# Side-chain changes at the interface of a nanobody and a VapC family toxin

An aspartate stood out in the modelled site on the target, a type II toxin-antitoxin system VapC family toxin from Phascolarctobacterium, placing a negative charge beside a largely helical surface rich in leucine and methionine. The binder was a 113-residue nanobody (VHH). All structures and binding changes came from a model's prediction and rating of each interface, and none was measured.

Target sequence: MDNKEKQLRSVFLDTNIWIELLALRTPREEHEKKQSAQASALLKSLLSDKRRICSCYEQLIEIVNAIQKVKQKAFSKKQKEAGKKGIGSVKEYRRYPEFSATAAVCKMAIEDIKHMADVEQHADVPIEQILDNLHLIDINDYIYYNYCKKNNLEMYTFDKELKELDKFTVVTLLS

Starting nanobody: QVQLVESGGGLVQPGRSLRLSCAASGYEGIILYMAWYRQAPGKQRELVASILIRGSTRYADSVKGRFTISRDNGKNTVYLQMNSLKPEDTAVYYCNVNYGDYWGQGTQVTVSS

Modelled complex:
Amino acid sequence: MDNKEKQLRSVFLDTNIWIELLALRTPREEHEKKQSAQASALLKSLLSDKRRICSCYEQLIEIVNAIQKVKQKAFSKKQKEAGKKGIGSVKEYRRYPEFSATAAVCKMAIEDIKHMADVEQHADVPIEQILDNLHLIDINDYIYYNYCKKNNLEMYTFDKELKELDKFTVVTLLS
Amino acid sequence: QVQLVESGGGLVQPGRSLRLSCAASGYEGIILYMAWYRQAPGKQRELVASILIRGSTRYADSVKGRFTISRDNGKNTVYLQMNSLKPEDTAVYYCNVNYGDYWGQGTQVTVSS
Repeated sequence: MDNKEKQLRSVFLDTNIWIELLALRTPREEHEKKQSAQASALLKSLLSDKRRICSCYEQLIEIVNAIQKVKQKAFSKKQKEAGKKGIGSVKEYRRYPEFSATAAVCKMAIEDIKHMADVEQHADVPIEQILDNLHLIDINDYIYYNYCKKNNLEMYTFDKELKELDKFTVVTLLS
Repeated sequence: QVQLVESGGGLVQPGRSLRLSCAASGYEGIILYMAWYRQAPGKQRELVASILIRGSTRYADSVKGRFTISRDNGKNTVYLQMNSLKPEDTAVYYCNVNYGDYWGQGTQVTVSS
């Protein structure tokens, strides 16, 4: 078979890669700048190769929660810079009119991710398997890893520990 | 430092056209989302049009068929072609990139006799 005709696996981007691509805040520290650059380079490569990107409903929920947290922290910083008390949680942030803009960002980002990725309704990872592995790995990482294994996806991540647990050539580490 | 520089605004008569452009500089990452927003006096800022890196577009109902958004990924520049302008299009137009705090300072568009 001609190498040009060889099809690569569809890909799954770890949530932190999506958050970097959404560029919700300006990276300031060197490790943040490196991760932002790696996420951008990956996406450029995937688009150039016309690779299919996959996600699942569980990941969309995690992304929405992450956007809210990033925006709450940015708002809290602005409050402190204006001499006001910081905002300690998303629950508190919801009481401010500014939260409406954050909700709009969540809606736009999820709609746009659905235009870039094929989103599975459910990852269908059994709860018993999740519970048996709580001491080894984050719940979301376990769900995504097994979703990718089941569907023969290449999972990209910054997480070295996830790569070390990978016995089935599922994970590609960005580092 | 990321900087967004809008240009192309001005005063025009109803029915005429304007082309806005916005160049993003100092941003080293990929720009997934580029958009134009506008804000008229006494109103909230509203999305006018957006375009994703793969070319998918979104338009406000009030501008569909009259406005066209496009982007040049090599120059990190987004454009808004505004045809058949109406007095209701009078606003400050803002460029926005990605889902964060990357906003331009705005360019005034005034449609008046």

Residues were numbered sequentially along each chain, without an antibody numbering scheme. Initially the aspartate, target D112, formed a salt bridge with binder R58 in CDR2 and a hydrogen bond with binder Y99 in CDR3, while CDR1 lay against target S40, L43, K44, M108 and M116. A script chose the mutations, and each mutant was built from and compared with the best design so far, termed the incumbent.

## The acidic patch and the surrounding loop contacts

The predicted effect of I30Q, R58N and G100V on binding, judged against the starting design, was a large reduction. In CDR1, I30 had rested against target S40, L43 and K44, with its backbone hydrogen-bonded to S40. Binder R58 had paired with target E111 and D112, and G100 in CDR3 had only grazed target L22, A23, L24 and K71. The mutant could not be placed reliably, so its contacts were unknown. Lost charge, added polarity and crowding at the former glycine were all plausible causes.

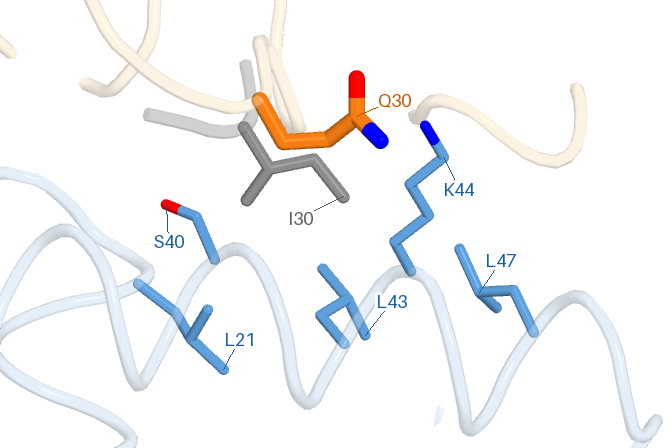
Binder mutation I30Q, with the old side chain in gray, the new one in orange and target L21, S40, L43, K44 and L47 in blue. In every panel, a dashed line is a polar contact in that particular model; the discussion ignores those that don't recur across predictions.

The computed outcome of R58Y alone for engagement of the target was a large loss. Tyrosine could not reproduce the salt bridges from arginine to target E111 and D112, and no dependable binding geometry emerged. The starting design therefore appeared to rely on this charge pairing.

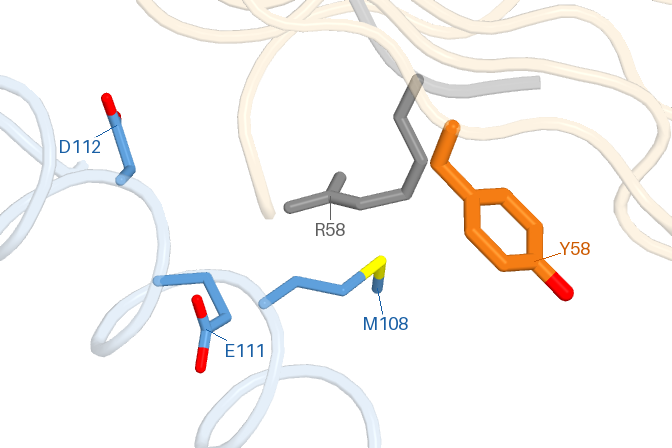
Binder mutation R58Y beside target M108, E111 and D112.

With L32A, I53K and G100E, predicted binding came out far weaker than for the incumbent. L32 in CDR1 had contacted target M116, I53 in CDR2 had contacted target L47, and binder G100 had been marginal. The mutant's position on the target was uncertain. Shortening one nonpolar side chain and charging another may have spoiled the fit to this hydrophobic surface, although the new CDR3 glutamate could also have contributed.

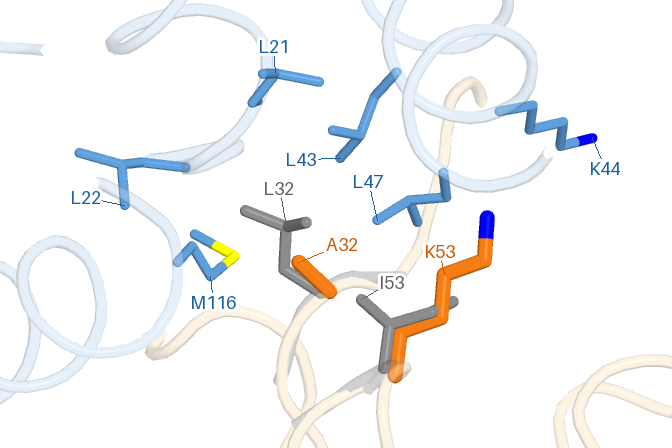
Binder mutations L32A and I53K, with the mutant superimposed on the earlier design's pose, near target L21, L22, L43, K44, L47 and M116.

The combination Y33F, R58L and Y102S was assessed, and the verdict was a large predicted loss. Y33 in CDR1 had leaned on target M108, and Y102 in CDR3 had hydrogen-bonded to target T26. The mutations removed both tyrosine hydroxyls along with the charge facing target E111 and D112, and yielded no trustworthy complex. The result resembled that of R58Y, but the arginine's share was not isolated.

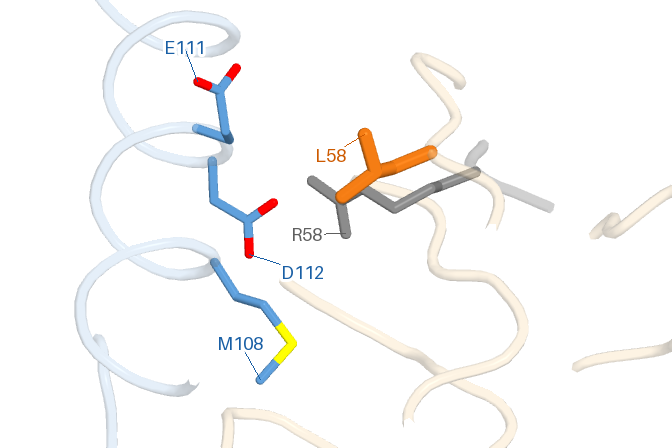
Binder mutation R58L with target M108, E111 and D112.

The effect of I30H, R58H and D101E on modelled binding was a steep reduction. Binder D101 in CDR3 had only brushed target L24 and K71, whereas I30 and R58 had been well engaged, at target S40, L43 and K44 and at the acidic patch, respectively. Histidine is shorter than arginine and mostly uncharged at neutral pH, so it probably replaced the salt bridges poorly. With no reliable structure and several simultaneous changes, this remained an inference, and the starting design stayed the incumbent.

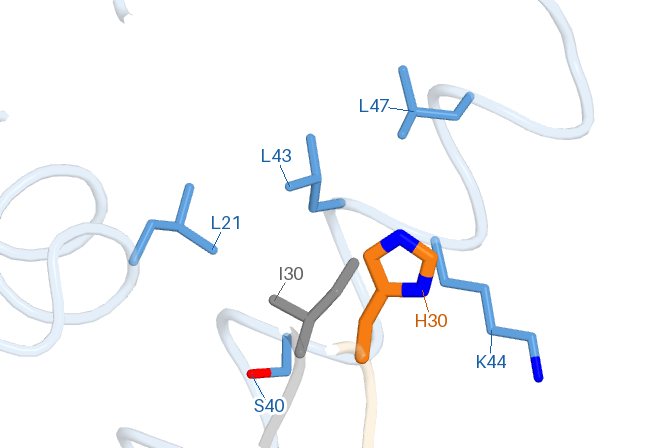
Binder mutation I30H among target L21, S40, L43, K44 and L47.

## The helical surface around target L43, L47 and M116

For predicted engagement of the target, I30V brought essentially no change. Valine kept the backbone hydrogen bond to target S40 and the contacts with S40 and K44, but no longer reached L43. Elsewhere, binder R54 gained a hydrogen bond to the backbone of target M116. A smaller branched side chain seemed adequate here, but the mutation was not retained.

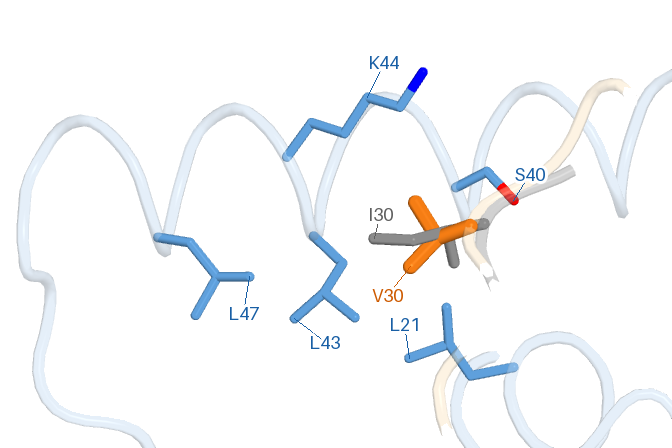
Binder mutation I30V facing target L21, S40, L43, K44 and L47.

With L32M, computed binding came out about equal to that of the incumbent. Leucine had sat against target M116, whereas the more flexible methionine only skimmed L21, L22 and M116. Binder I53 and R54 both gained contact with target M116, which may have offset the looser fit. The incumbent was kept.

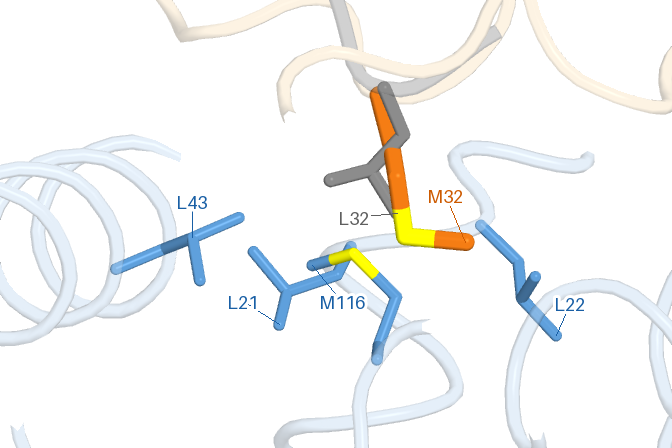
Binder mutation L32M near target L21, L22, L43 and M116.

R54N was evaluated next, and the verdict was a large predicted gain. The CDR2 arginine had lain against target L47. Asparagine instead hydrogen-bonded to the backbone of target H115 and contacted M116, which binder L52 now also reached. A short amide can meet a main-chain partner with less loss of flexibility than a long arginine, and it may have seated the loop more closely on this helix. This mutant became the incumbent.

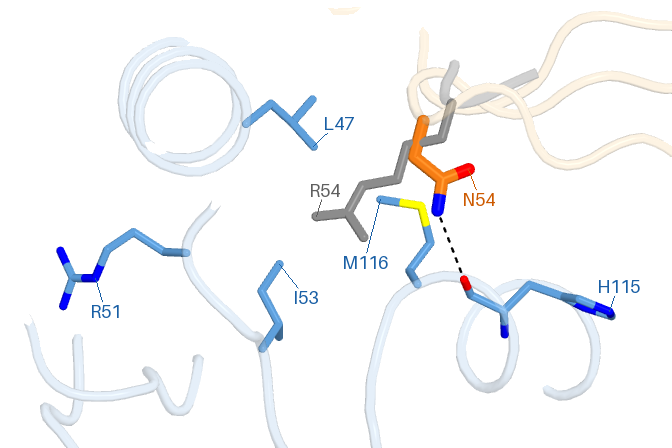
Binder mutation R54N with target residues L47, R51, I53, H115 and M116.

## Target D112 and the rim of the site

Judged against the new incumbent, the predicted effect of Y27V, R58Y and Y102H was neutral. Y27 in CDR1 had scarcely met target A23, binder R58 now bridged only to target D112, and binder Y102 had hydrogen-bonded to target T26. None of the replacements held a consistent contact. Binder Y33 also left target M108, and binder Y99 lost its backbone hydrogen bond to target K71.

These losses did not explain the neutral result. Because R58Y alone had been so damaging earlier, binder N54 may have lessened the dependence on the arginine, although compensation by the accompanying mutations was not excluded. The mutations were not carried forward.

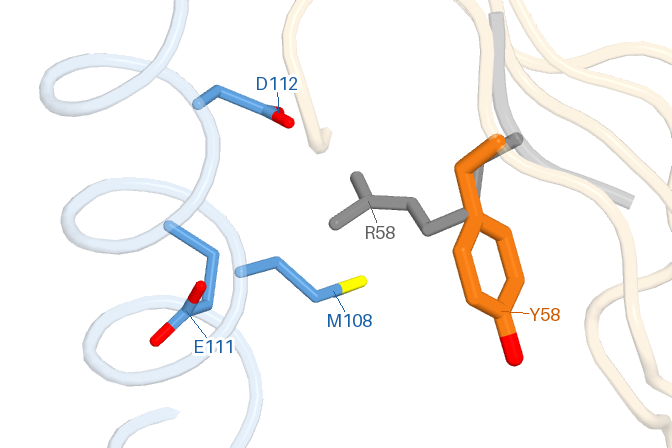
Binder mutation R58Y opposite target M108, E111 and D112.

The outcome of Y33R for modelled engagement was a large improvement. Arginine preserved the contact that tyrosine had made with target M108 and added a salt bridge to D112. Its aliphatic stem and charged tip suited a spot where a methionine adjoined a carboxylate, and the new charge pair was the likeliest source of the gain. Y33R joined R54N in the incumbent.

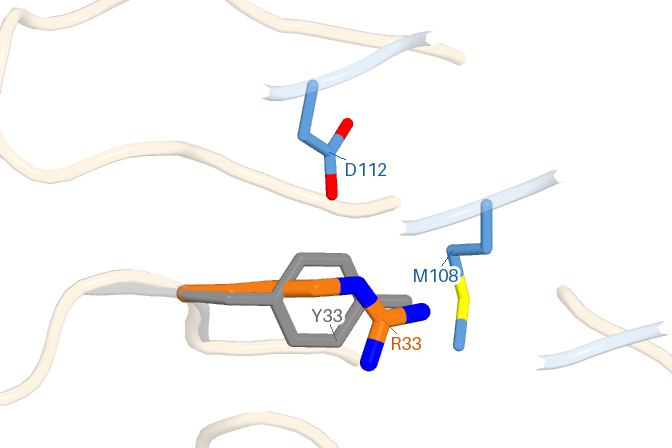
Binder mutation Y33R beside target M108 and D112.

With G29A, I30T and N98S, expected binding was about level with the incumbent's. In CDR1, glycine had grazed target S40, and alanine touched S36 and S40 just as lightly. Threonine kept the backbone hydrogen bond to target S40 and added a bond to that residue's main chain, but gave up isoleucine's contacts with L43 and K44. In CDR3, serine only brushed target L22 and A23, where asparagine had rested on A23. The polar gain may have balanced the lost packing, and the mutant was set aside.

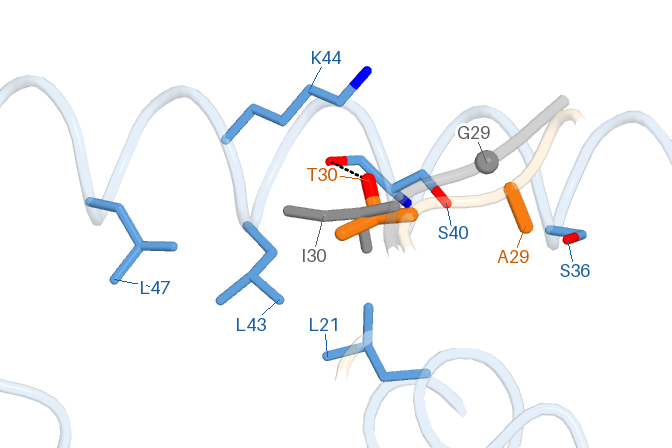
Binder mutations I30T and G29A along target L21, S36, S40, L43, K44 and L47.

G29T, L52I and D101G were assessed together, with a neutral prediction as the verdict. Binder T29 settled against target S36 and S40. Binder I52 retained target D112 but exchanged M116 for H115, and G101 lost the aspartate's faint contact with target K71. Binder Y99 gained target V105 but lost its bond to K71, while binder R33 and N98 withdrew from target M108 and A23, respectively. Contact seemed to have been redistributed without net benefit, and the incumbent stood.

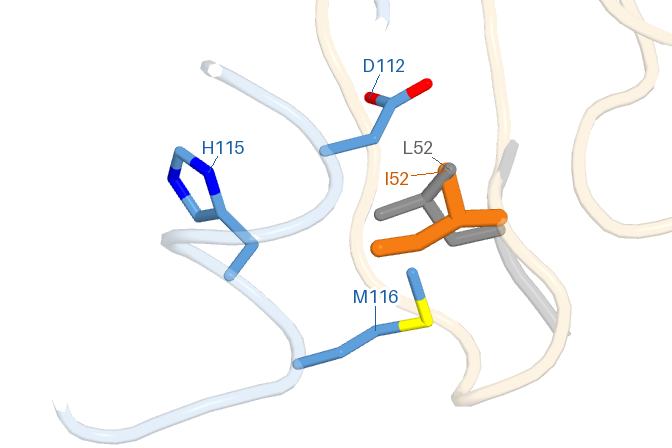
Binder mutation L52I next to target D112, H115 and M116.

## Target W18 to L24 and the neighboring helices

The effect of N98H on computed binding was neutral. Histidine lay against target A23 as asparagine had. Binder I30 gained target L21, binder Y99 traded its bond to target K71 for contact with V105, and binder R33 lost target M108. Together with the serine-containing mutant, this suggested some tolerance at binder position 98, where asparagine was retained.

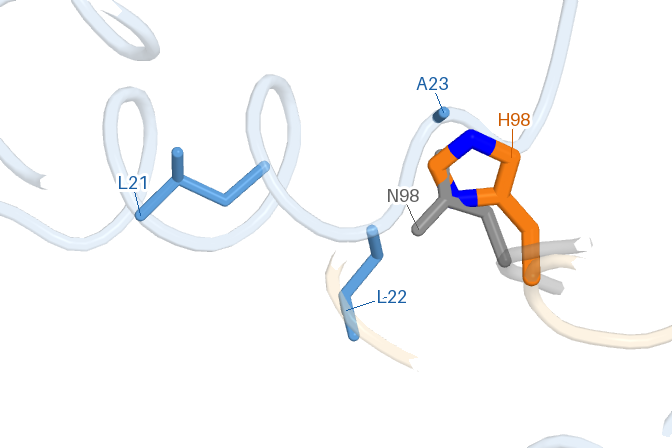
Binder mutation N98H near target L21, L22 and A23.

The predicted outcome of G29L, L32F and I53V for engagement was an improvement. Where glycine had hardly reached target S40, leucine covered S36, A37 and S40. Phenylalanine kept the former leucine's contact with target M116 and extended to W18, L21 and L22, while valine kept target L47 and added M116. Binder Y99 gained target L24 and V105 but lost its bond to K71, and binder R33 left target M108. Fuller burial of nonpolar surface was a plausible explanation, though no single mutation could be credited. All three entered the incumbent.

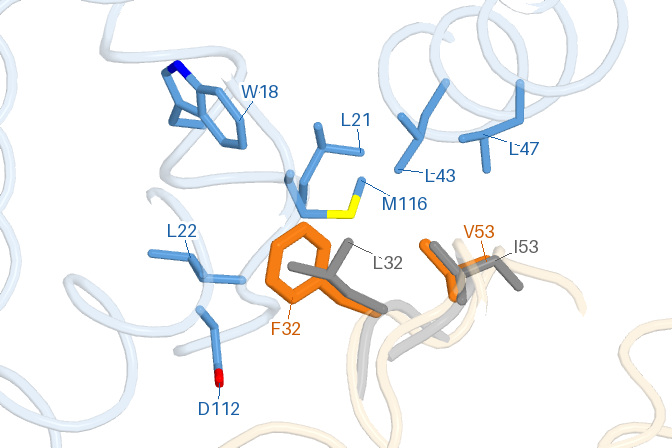
Binder mutations L32F and I53V among target W18, L21, L22, L43, L47, D112 and M116.

With F32L, V53I and N54S, predicted binding came out weaker than for the incumbent. Leucine kept target L21 and M116 but lost W18 and L22, and isoleucine contacted only target L47. Serine, shorter than asparagine, held neither the bond to the target H115 backbone nor any other stable contact. Binder L29 also lost target A37 and S40, and binder L52 lost target M116.

Contacts gained by binder R33 and S56, with target M108 and H115 respectively, apparently did not compensate, nor did a main-chain hydrogen bond between binder Y99 and target L22. The costs of losing the ring and the amide could not be separated, and the mutant was discarded.

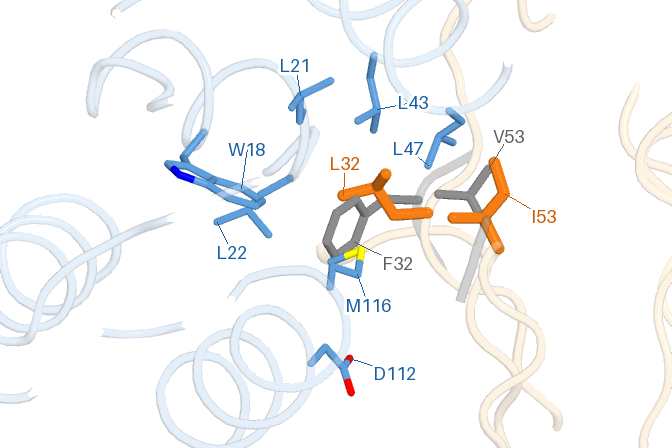
Binder mutations F32L and V53I with target W18, L21, L22, L43, L47, D112 and M116.

## The interface as a whole

The best design carried G29L, L32F, Y33R, I53V and R54N. Its interface was modelled with confidence, and its predicted binding was far better than that of the starting nanobody.

Final nanobody: QVQLVESGGGLVQPGRSLRLSCAASGYELIIFRMAWYRQAPGKQRELVASILVNGSTRYADSVKGRFTISRDNGKNTVYLQMNSLKPEDTAVYYCNVNYGDYWGQGTQVTVSS

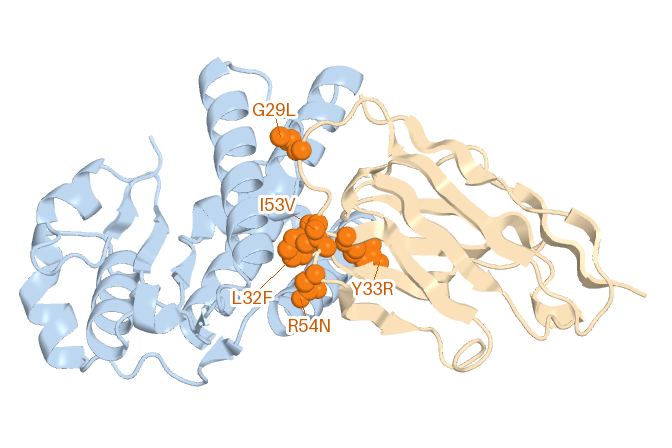
The whole final complex, with the target in pale blue, the binder in pale orange and side chains that differ from the start as orange spheres.

The predictions favored positive charge facing target D112, supplied by binder R33 and R58, and a short amide at binder position 54 to meet the backbone of target H115. Y33R and R54N had the clearest support, each having been tested alone. Nonpolar coverage was favored as a group: binder L29 on target S36, A37 and S40, an aromatic ring at binder position 32 among target W18, L21, L22 and M116, and binder V53 across target L47 and M116. Binder Y99 spanned much of the site and hydrogen-bonded to target D112, but was never varied.

Binder position 30 tolerated the β-branched residues isoleucine, valine and threonine, and positions 52 and 98 accepted modest changes. The predictions argued against removing binder R58 from an interface with little other anchoring and, less certainly, against shrinking positions 32 and 54. Glutamine or histidine at position 30, lysine at 53 and replacements of G100 also warranted caution, although each appeared only within an unfavorable combination.